# Tuning a minibinder against a DUF2887 protein, swap by swap

The target is a DUF2887 domain-containing protein from Cyanobacteriota, possibly just one domain of it.

Target sequence: MEYLYYLANASLTLRIVEYLHAHPQIPLDFISVINLIDGWVVRIKMKYPLPLQREGDFRAYLNELGFYYQPPKRIAIALHDLEAGQSPTKVMERYQVVVVSHGNPEQEEIEAFREQFIERLGYCPQHMV

Starting design: MFFLLLEDSATGNVYAPIVPEEELDEYLEAAREFAAERGLELEVFRLEEGDRTYTPTPIDIKSQ

The predicted pose of the binder on its target:
């Protein structure tokens, strides 16, 4: 089961990522995030389908933040290659996409990553998920 | 614009902030430290605007 959404900015993308990690009952397999010039593409893959009520609530939540995304073939193939374990560097060069995030990191790992940059910069980078 | 790719080859997890040129040095120092602590691979790309997407070009960040 997967969800593919288009979001206007990094803050909305980060909200989705944080929501998924705050709800461990959601059977997240991985998240893939690609940056485009005019927005952000988020692919959310579940290990198994949510129960009907939860699925409806989750889709309503995603629809509050962004829109269902129908990818052009190039983006669809790039996302598939990431899932298949192709190097993000090769995917970016081959399909001319920017892979901002891919995987299923733990909440603590995401927080440690952000804190490293806050310590150095004095603020949280806006293009970081 | 620049793109700092941090990859955990054991899990396939990727952490990749996009940073403006004027902040690259500070972001790069933070990224090097995080990569060293976690055993991650770090690569840097320059991003140029294309049609609806960015075009990433690798940059040699040798040393230090």
């Amino acid at each position: 089961m997967e969800y593919l959404y288009y979001l206007a900015n990094a803050s909305l993308t980060l909200r989705i990522v944080e929501y998924l990690h705050a709800h461990p009952q959601i059977p997240l397999d991985f998240i893939s995030v690609i940056n485009l010039i005019d927005g952000w593409v988020v692919r959310i893959k579940m290990k198994y389908p949510l129960p009907l009520q939860r699925e409806g609530d989750f889709r309503a939540y995603l629809n509050e933040l962004g829109f269902y995304y129908q990818p052009p073939k190039r983006i669809a193939i790039a996302l598939h290659d990431l899932e298949a374990g192709q190097s993000p560097t090769k995917v970016m060069e081959r399909y001319q996409v920017v892979v901002v995030s891919h995987g299923n990191p733990e909440q603590e790992e995401i927080e440690a990553f952000r804190e490293q940059f806050i310590e150095r910069l004095g603020y949280c980078p806006q293009h970081m998920v | 614009m620049f793109f700092l790719l941090l990859e955990d080859s054991a899990t396939g997890n990727v952490y990749a902030p996009i940073v403006p040129e004027e902040e690259l040095d500070e972001y790069l120092e933070a990224a090097r430290e995080f990569a060293a602590e976690r055993g991650l691979e770090l690569e840097v790309f320059r991003l140029e605007e294309g049609d609806r997407t960015y075009t990433p070009t690798p940059i040699d960040i040798k040393s230090q």

The starting design is a 64-residue minibinder with four strands and a helix, and it has no reliable position on the target. Every structure and binding outcome here is a computed prediction, not a laboratory measurement. Each candidate is built from the best design so far, and swaps always refer to the binder.

## 1. Ile18Ala + Tyr54Ile

Ile18 in strand 2 and Tyr54 in strand 4 have no dependable target contacts. The predicted verdict: destabilizing for binding. Both swaps shrink a side chain, perhaps giving up useful nonpolar surface. The starting design stays.

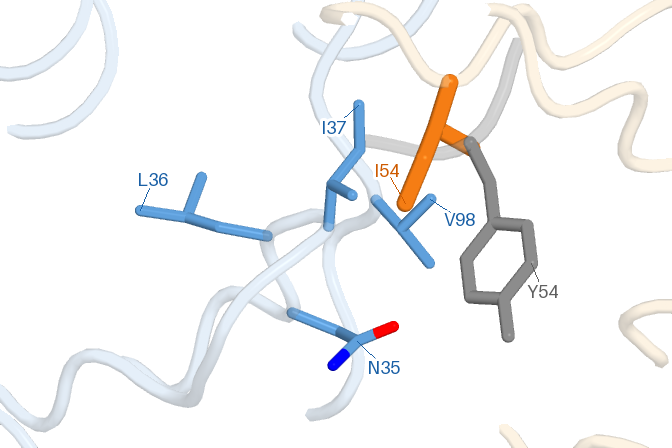
Tyr54Ile, with the old side chain in gray, the new one in orange, and target residues Asn35, Leu36, Ile37 and Val98 in blue. Each close-up shows one of several predicted models, with close polar atoms joined by dashes; the text counts only contacts that most of the models share.

## 2. Phe34Tyr

This swap adds a hydroxyl to a helix ring with no established partner. The predicted outcome is a loss of affinity, so it is dropped. The binder remains unplaced, and contacts cannot explain the loss.

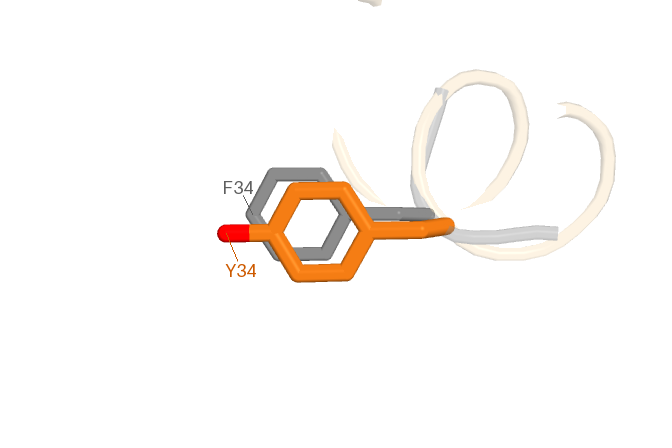
Phe34Tyr, with the old binder overlaid on the new pose and no target residue near enough to draw.

## 3. Tyr15Lys + Glu26Met

Neither Tyr15 in strand 2 nor Glu26 in the helix has a settled contact. The prediction places this pair below the best design so far. Trading a strand's aromatic ring for a charge may be costly, but the swaps are not tested separately.

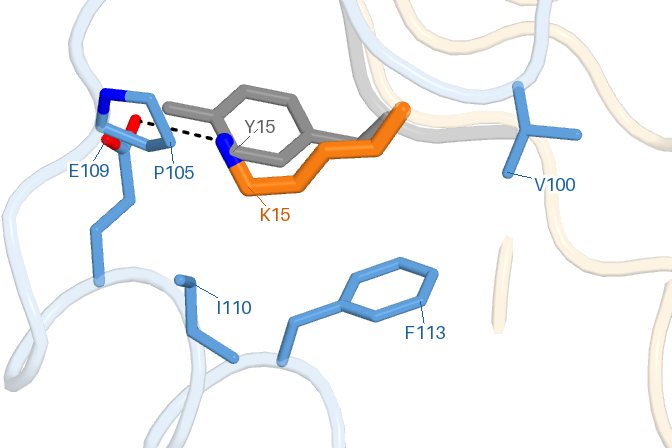
Tyr15Lys with target Val100, Pro105, Glu109, Ile110 and Phe113.

## 4. Glu7Leu + Gly50Tyr

Glu7 lies in strand 1 and Gly50 in a loop, both without clear partners. Under these swaps, predicted affinity goes down. The extra hydrophobic surface does not settle the binder, and losing glycine might strain the loop.

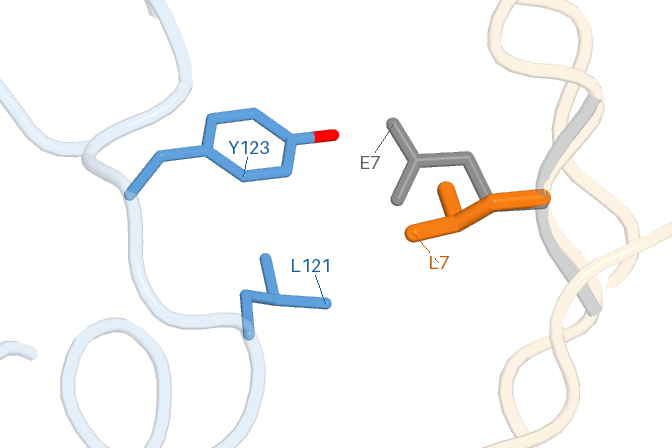
Glu7Leu with target Leu121 and Tyr123, the old binder overlaid on the new pose.

## 5. Tyr27Phe + Glu33Arg

At helix positions with no assignable contacts, one swap removes a hydroxyl and the other reverses a charge. Together they weaken modelled binding. No reliable interface emerges to show why.

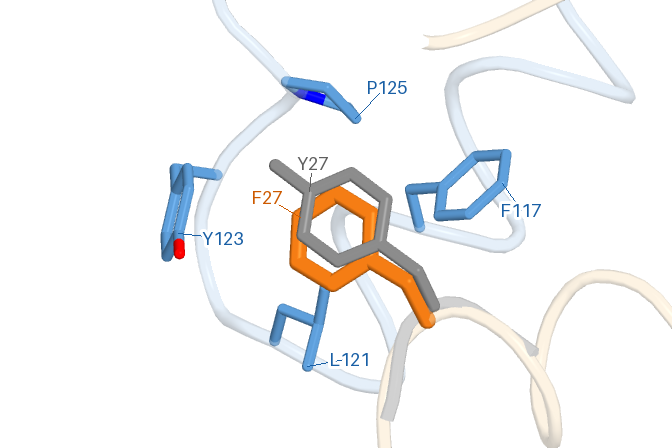
Tyr27Phe with target Phe117, Leu121, Tyr123 and Pro125.

## 6. Leu5Ala + Asn13Asp

Leu5 in strand 1 and Asn13 in strand 2 have no firm partners. Placed in the best design so far, the swaps shift predicted binding unfavorably. Either lost packing or the added negative charge could be responsible.

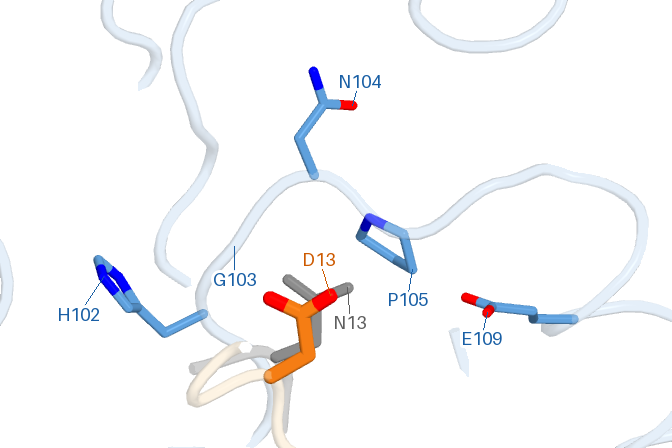
Asn13Asp with target His102, Gly103, Asn104, Pro105 and Glu109.

## 7. Ala16Glu + Ala30Glu

These alanines, in strand 2 and the helix, have no defined contacts. The computed verdict: destabilizing for binding. Glutamate needs more room than alanine and is costly to bury, which may matter at either site.

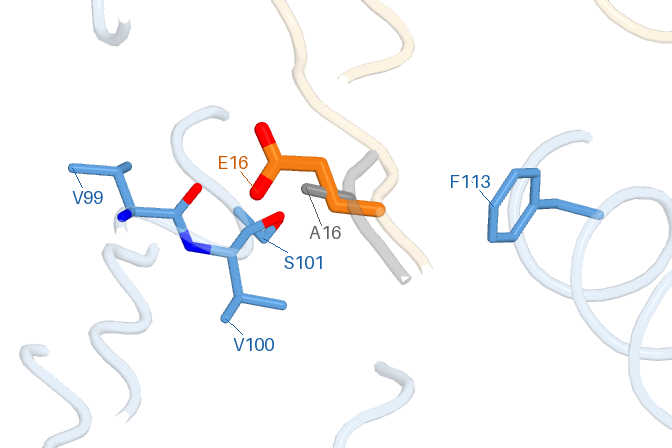
Ala16Glu with target Val99, Val100, Ser101 and Phe113.

## 8. Glu26Asp + Tyr27Gln

This candidate shortens an acid and replaces a ring with an amide, at helix neighbors whose partners are uncertain. The expected outcome is a loss of affinity. Losing aromatic surface is a possible cause, though the binder's position remains unresolved.

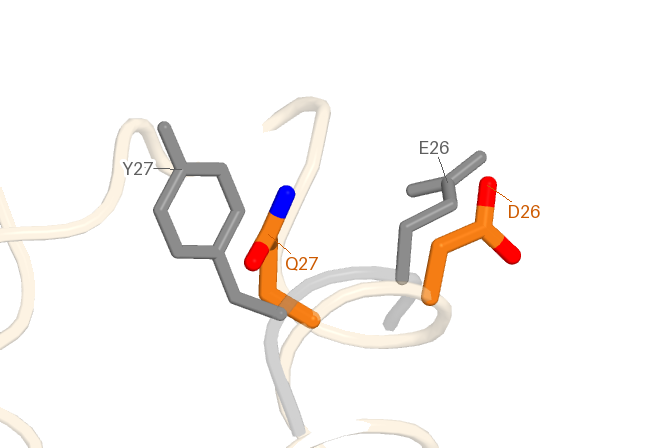
Glu26Asp + Tyr27Gln, with the old binder overlaid on the new pose and no target residue near enough to draw.

## 9. Glu23Met

Glu23, a helix residue with no trustworthy contact, becomes nonpolar. The prediction puts the swap below the best design so far, with no contacts to account for it.

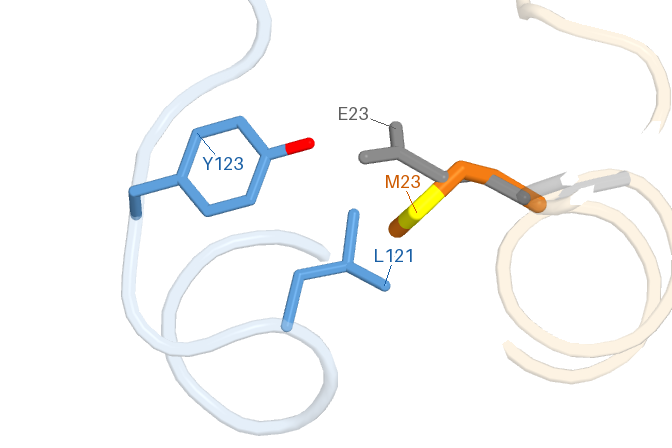
Glu23Met with target Leu121 and Tyr123.

## 10. Glu29Leu + Pro58Leu

Glu29 in the helix and Pro58 in strand 4 lack clear partners. With leucine at both, predicted affinity holds roughly steady. The binder still finds no definite seat, and neither swap is kept.

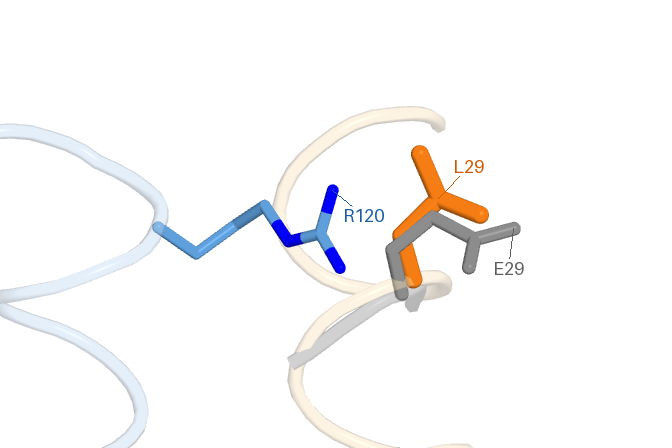
Glu29Leu with target Arg120.

## 11. Asn13Met + Thr55Val

Asn13 in strand 2 and Thr55 in strand 4 are polar residues with no established contacts. The swaps weaken computed binding. Both remove hydrogen-bonding groups, which could matter at either position.

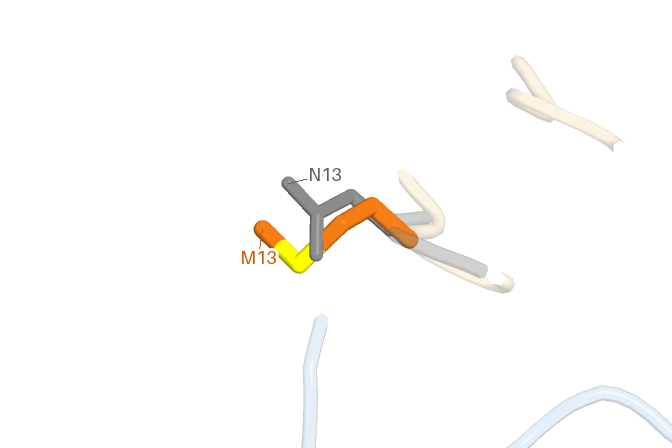
Asn13Met, with the old binder overlaid on the new pose and no target residue near enough to draw.

## 12. Pro56Tyr

Pro56 in strand 4 has no settled partner. Placing tyrosine there leaves predicted binding about where it was. The larger ring brings no reliable interface, and the starting design remains the best design so far.

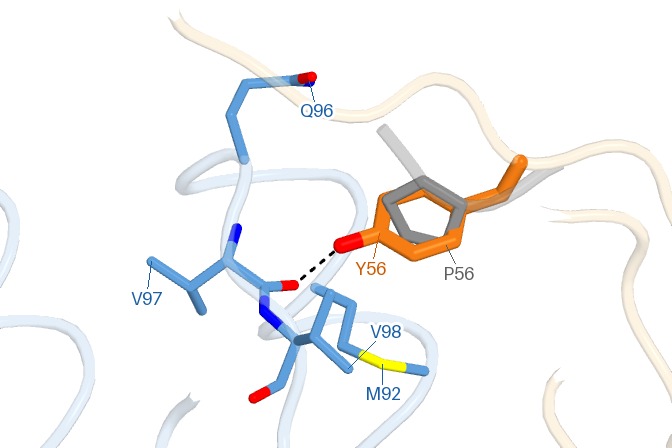
Pro56Tyr with target Met92, Gln96, Val97 and Val98.

## 13. Tyr15Leu + Pro17Leu

Tyr15 and Pro17, both in strand 2, have no dependable contacts. The predicted verdict: stabilizing for binding. Both swaps carry forward.

The binder now has a defined position. Leu15 rests against target Pro105, Glu109 and Phe113, while Leu17 meets target Phe117 and Met128. Residues two apart on a strand point the same way, so the leucines offer a continuous greasy surface to this largely hydrophobic patch. That may also be why lysine at position 15 fares poorly in candidate 3. Replacing proline restores a backbone NH too, possibly making the strand more regular. Neither swap can claim the gain alone.

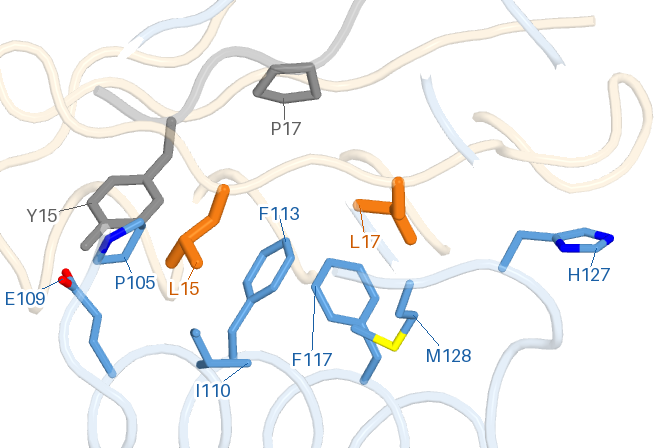
Tyr15Leu + Pro17Leu with target residues including Pro105, Glu109, Phe113, Phe117 and Met128.

## 14. Phe3Leu + Thr55Ser

Phe3 in strand 1 leans on target Val100, while Thr55 in strand 4 makes no lasting contact. The predicted outcome is a gain of affinity, and both swaps stay.

Leu3 nestles against target Met92 and Val98, and Ser55 hydrogen-bonds to target Gln96. Elsewhere, binder Leu5 reaches target Met92, and the backbones of binder Val14 and Ala16 gain hydrogen bonds to target Ser101 and the Val100 backbone, respectively. In exchange, binder Leu15 leaves target Glu109, and binder Tyr27 and Glu33 lose hydrogen bonds to target Tyr123 and Gln116. The smaller side chains may let the strands of the two proteins pair more closely.

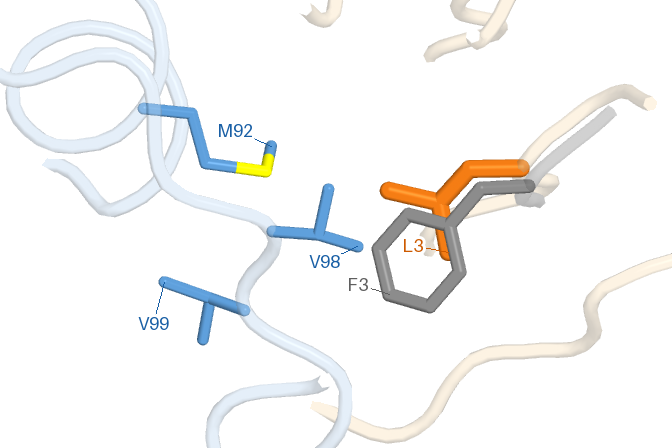
Phe3Leu with target Met92, Val98 and Val99, the old binder overlaid on the new pose.

## 15. Arg52Ile

Loop residue Arg52 shares a backbone-to-backbone hydrogen bond with target Ile37. The prediction places the swap above the best design so far, and it is kept.

Ile52 preserves that bond, and the gains appear next door. Binder Thr53 now hydrogen-bonds to target Arg74 and the Gln96 backbone, and touches target Val97. Binder Val14 loses its bond to target Ser101. Removing a positive charge near target Arg74 may ease the loop's approach, or branched isoleucine may steady its shape.

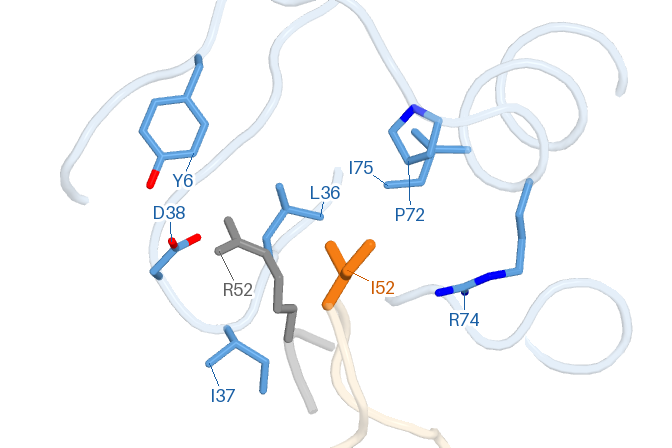
Arg52Ile with target residues including Leu36, Ile37, Pro72, Arg74 and Ile75.

## 16. Glu26Leu

Glu26 in the helix lies against target Leu121. Under this swap, modelled affinity holds about steady, so glutamate stays.

Leu26 touches the same target residue. Glutamate's nonpolar stem may already supply what this contact needs.

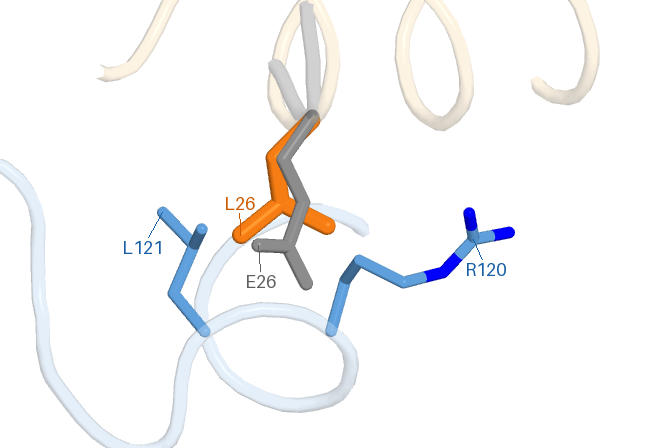
Glu26Leu with target Arg120 and Leu121.

## 17. Asp8Asn + Phe34Tyr

Asp8 in strand 1 sits near target Glu109, another negative charge. Phe34 in the helix presses against target Ala112, Phe113 and Gln116. The pair strengthens predicted binding and carries forward.

Neutral Asn8 only grazes target Glu109, probably relieving repulsion. Tyr34 keeps the ring's contacts, adds target Phe117 and hydrogen-bonds to the backbone of target Phe113. Binder Leu6 also reaches Phe117, while binder Glu7, Val14 and Ala30 lose packing against target Pro88, His102 and Arg120, respectively.

Phe34Tyr alone is a predicted loss in candidate 2. Its hydroxyl may help only once the binder is seated, or Asp8Asn may supply the gain.

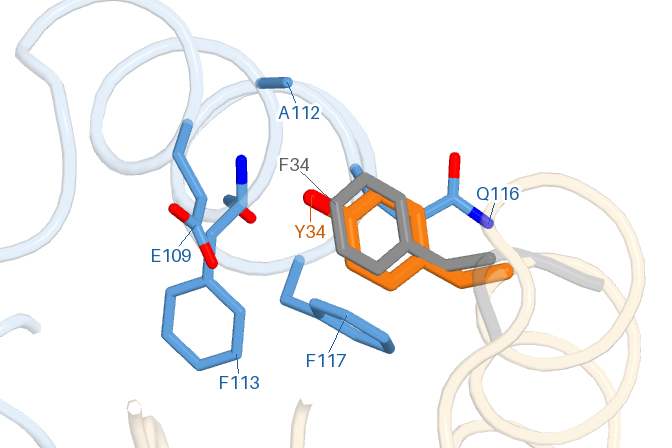
Phe34Tyr with target Glu109, Ala112, Phe113, Gln116 and Phe117.

## The resulting design

Candidate 17 is the best overall, with a confidently modelled interface and far better predicted binding than the start. It carries Phe3Leu + Asp8Asn + Tyr15Leu + Pro17Leu + Phe34Tyr + Arg52Ile + Thr55Ser.

Final sequence: MFLLLLENSATGNVLALIVPEEELDEYLEAAREYAAERGLELEVFRLEEGDITYSPTPIDIKSQ

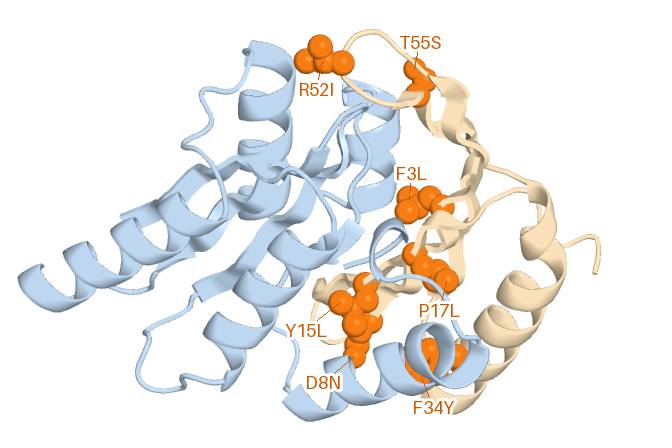
The final complex, with the target in pale blue, the binder in pale orange and side chains that differ from the start as orange spheres.

## What this target wants

The predictions favor a binder whose strand 2 pairs with the target backbone, through Val14, Ala16 and Ile18 opposite target His102, Val100 and His127. Leucines at binder positions 6, 15 and 17 cover the patch around target Phe113 and Phe117, helped by the aromatic rings of Tyr27 and Tyr34. Binder Leu3 and Leu5 meet another nonpolar patch at target Met92.

Around this core, the predictions favor matched polar groups: small hydroxyl side chains at binder positions 53 and 55 for target Arg74 and Gln96, and uncharged residues at 8 and 52. Modelled salt bridges join binder Arg38 to target Glu108 and binder Asp51 to target Arg74, though no swap tests them.

They argue against like charges near target Glu109 or Arg74. More tentatively, since the evidence comes from paired swaps, they discourage proline at binder position 17, charges at 15, 16 and 30, and trimming Leu5, Ile18, Tyr27 or Tyr54, all of which touch the target in the final model. Added hydrophobicity is no general remedy: it appears to pay where it fits a matching patch.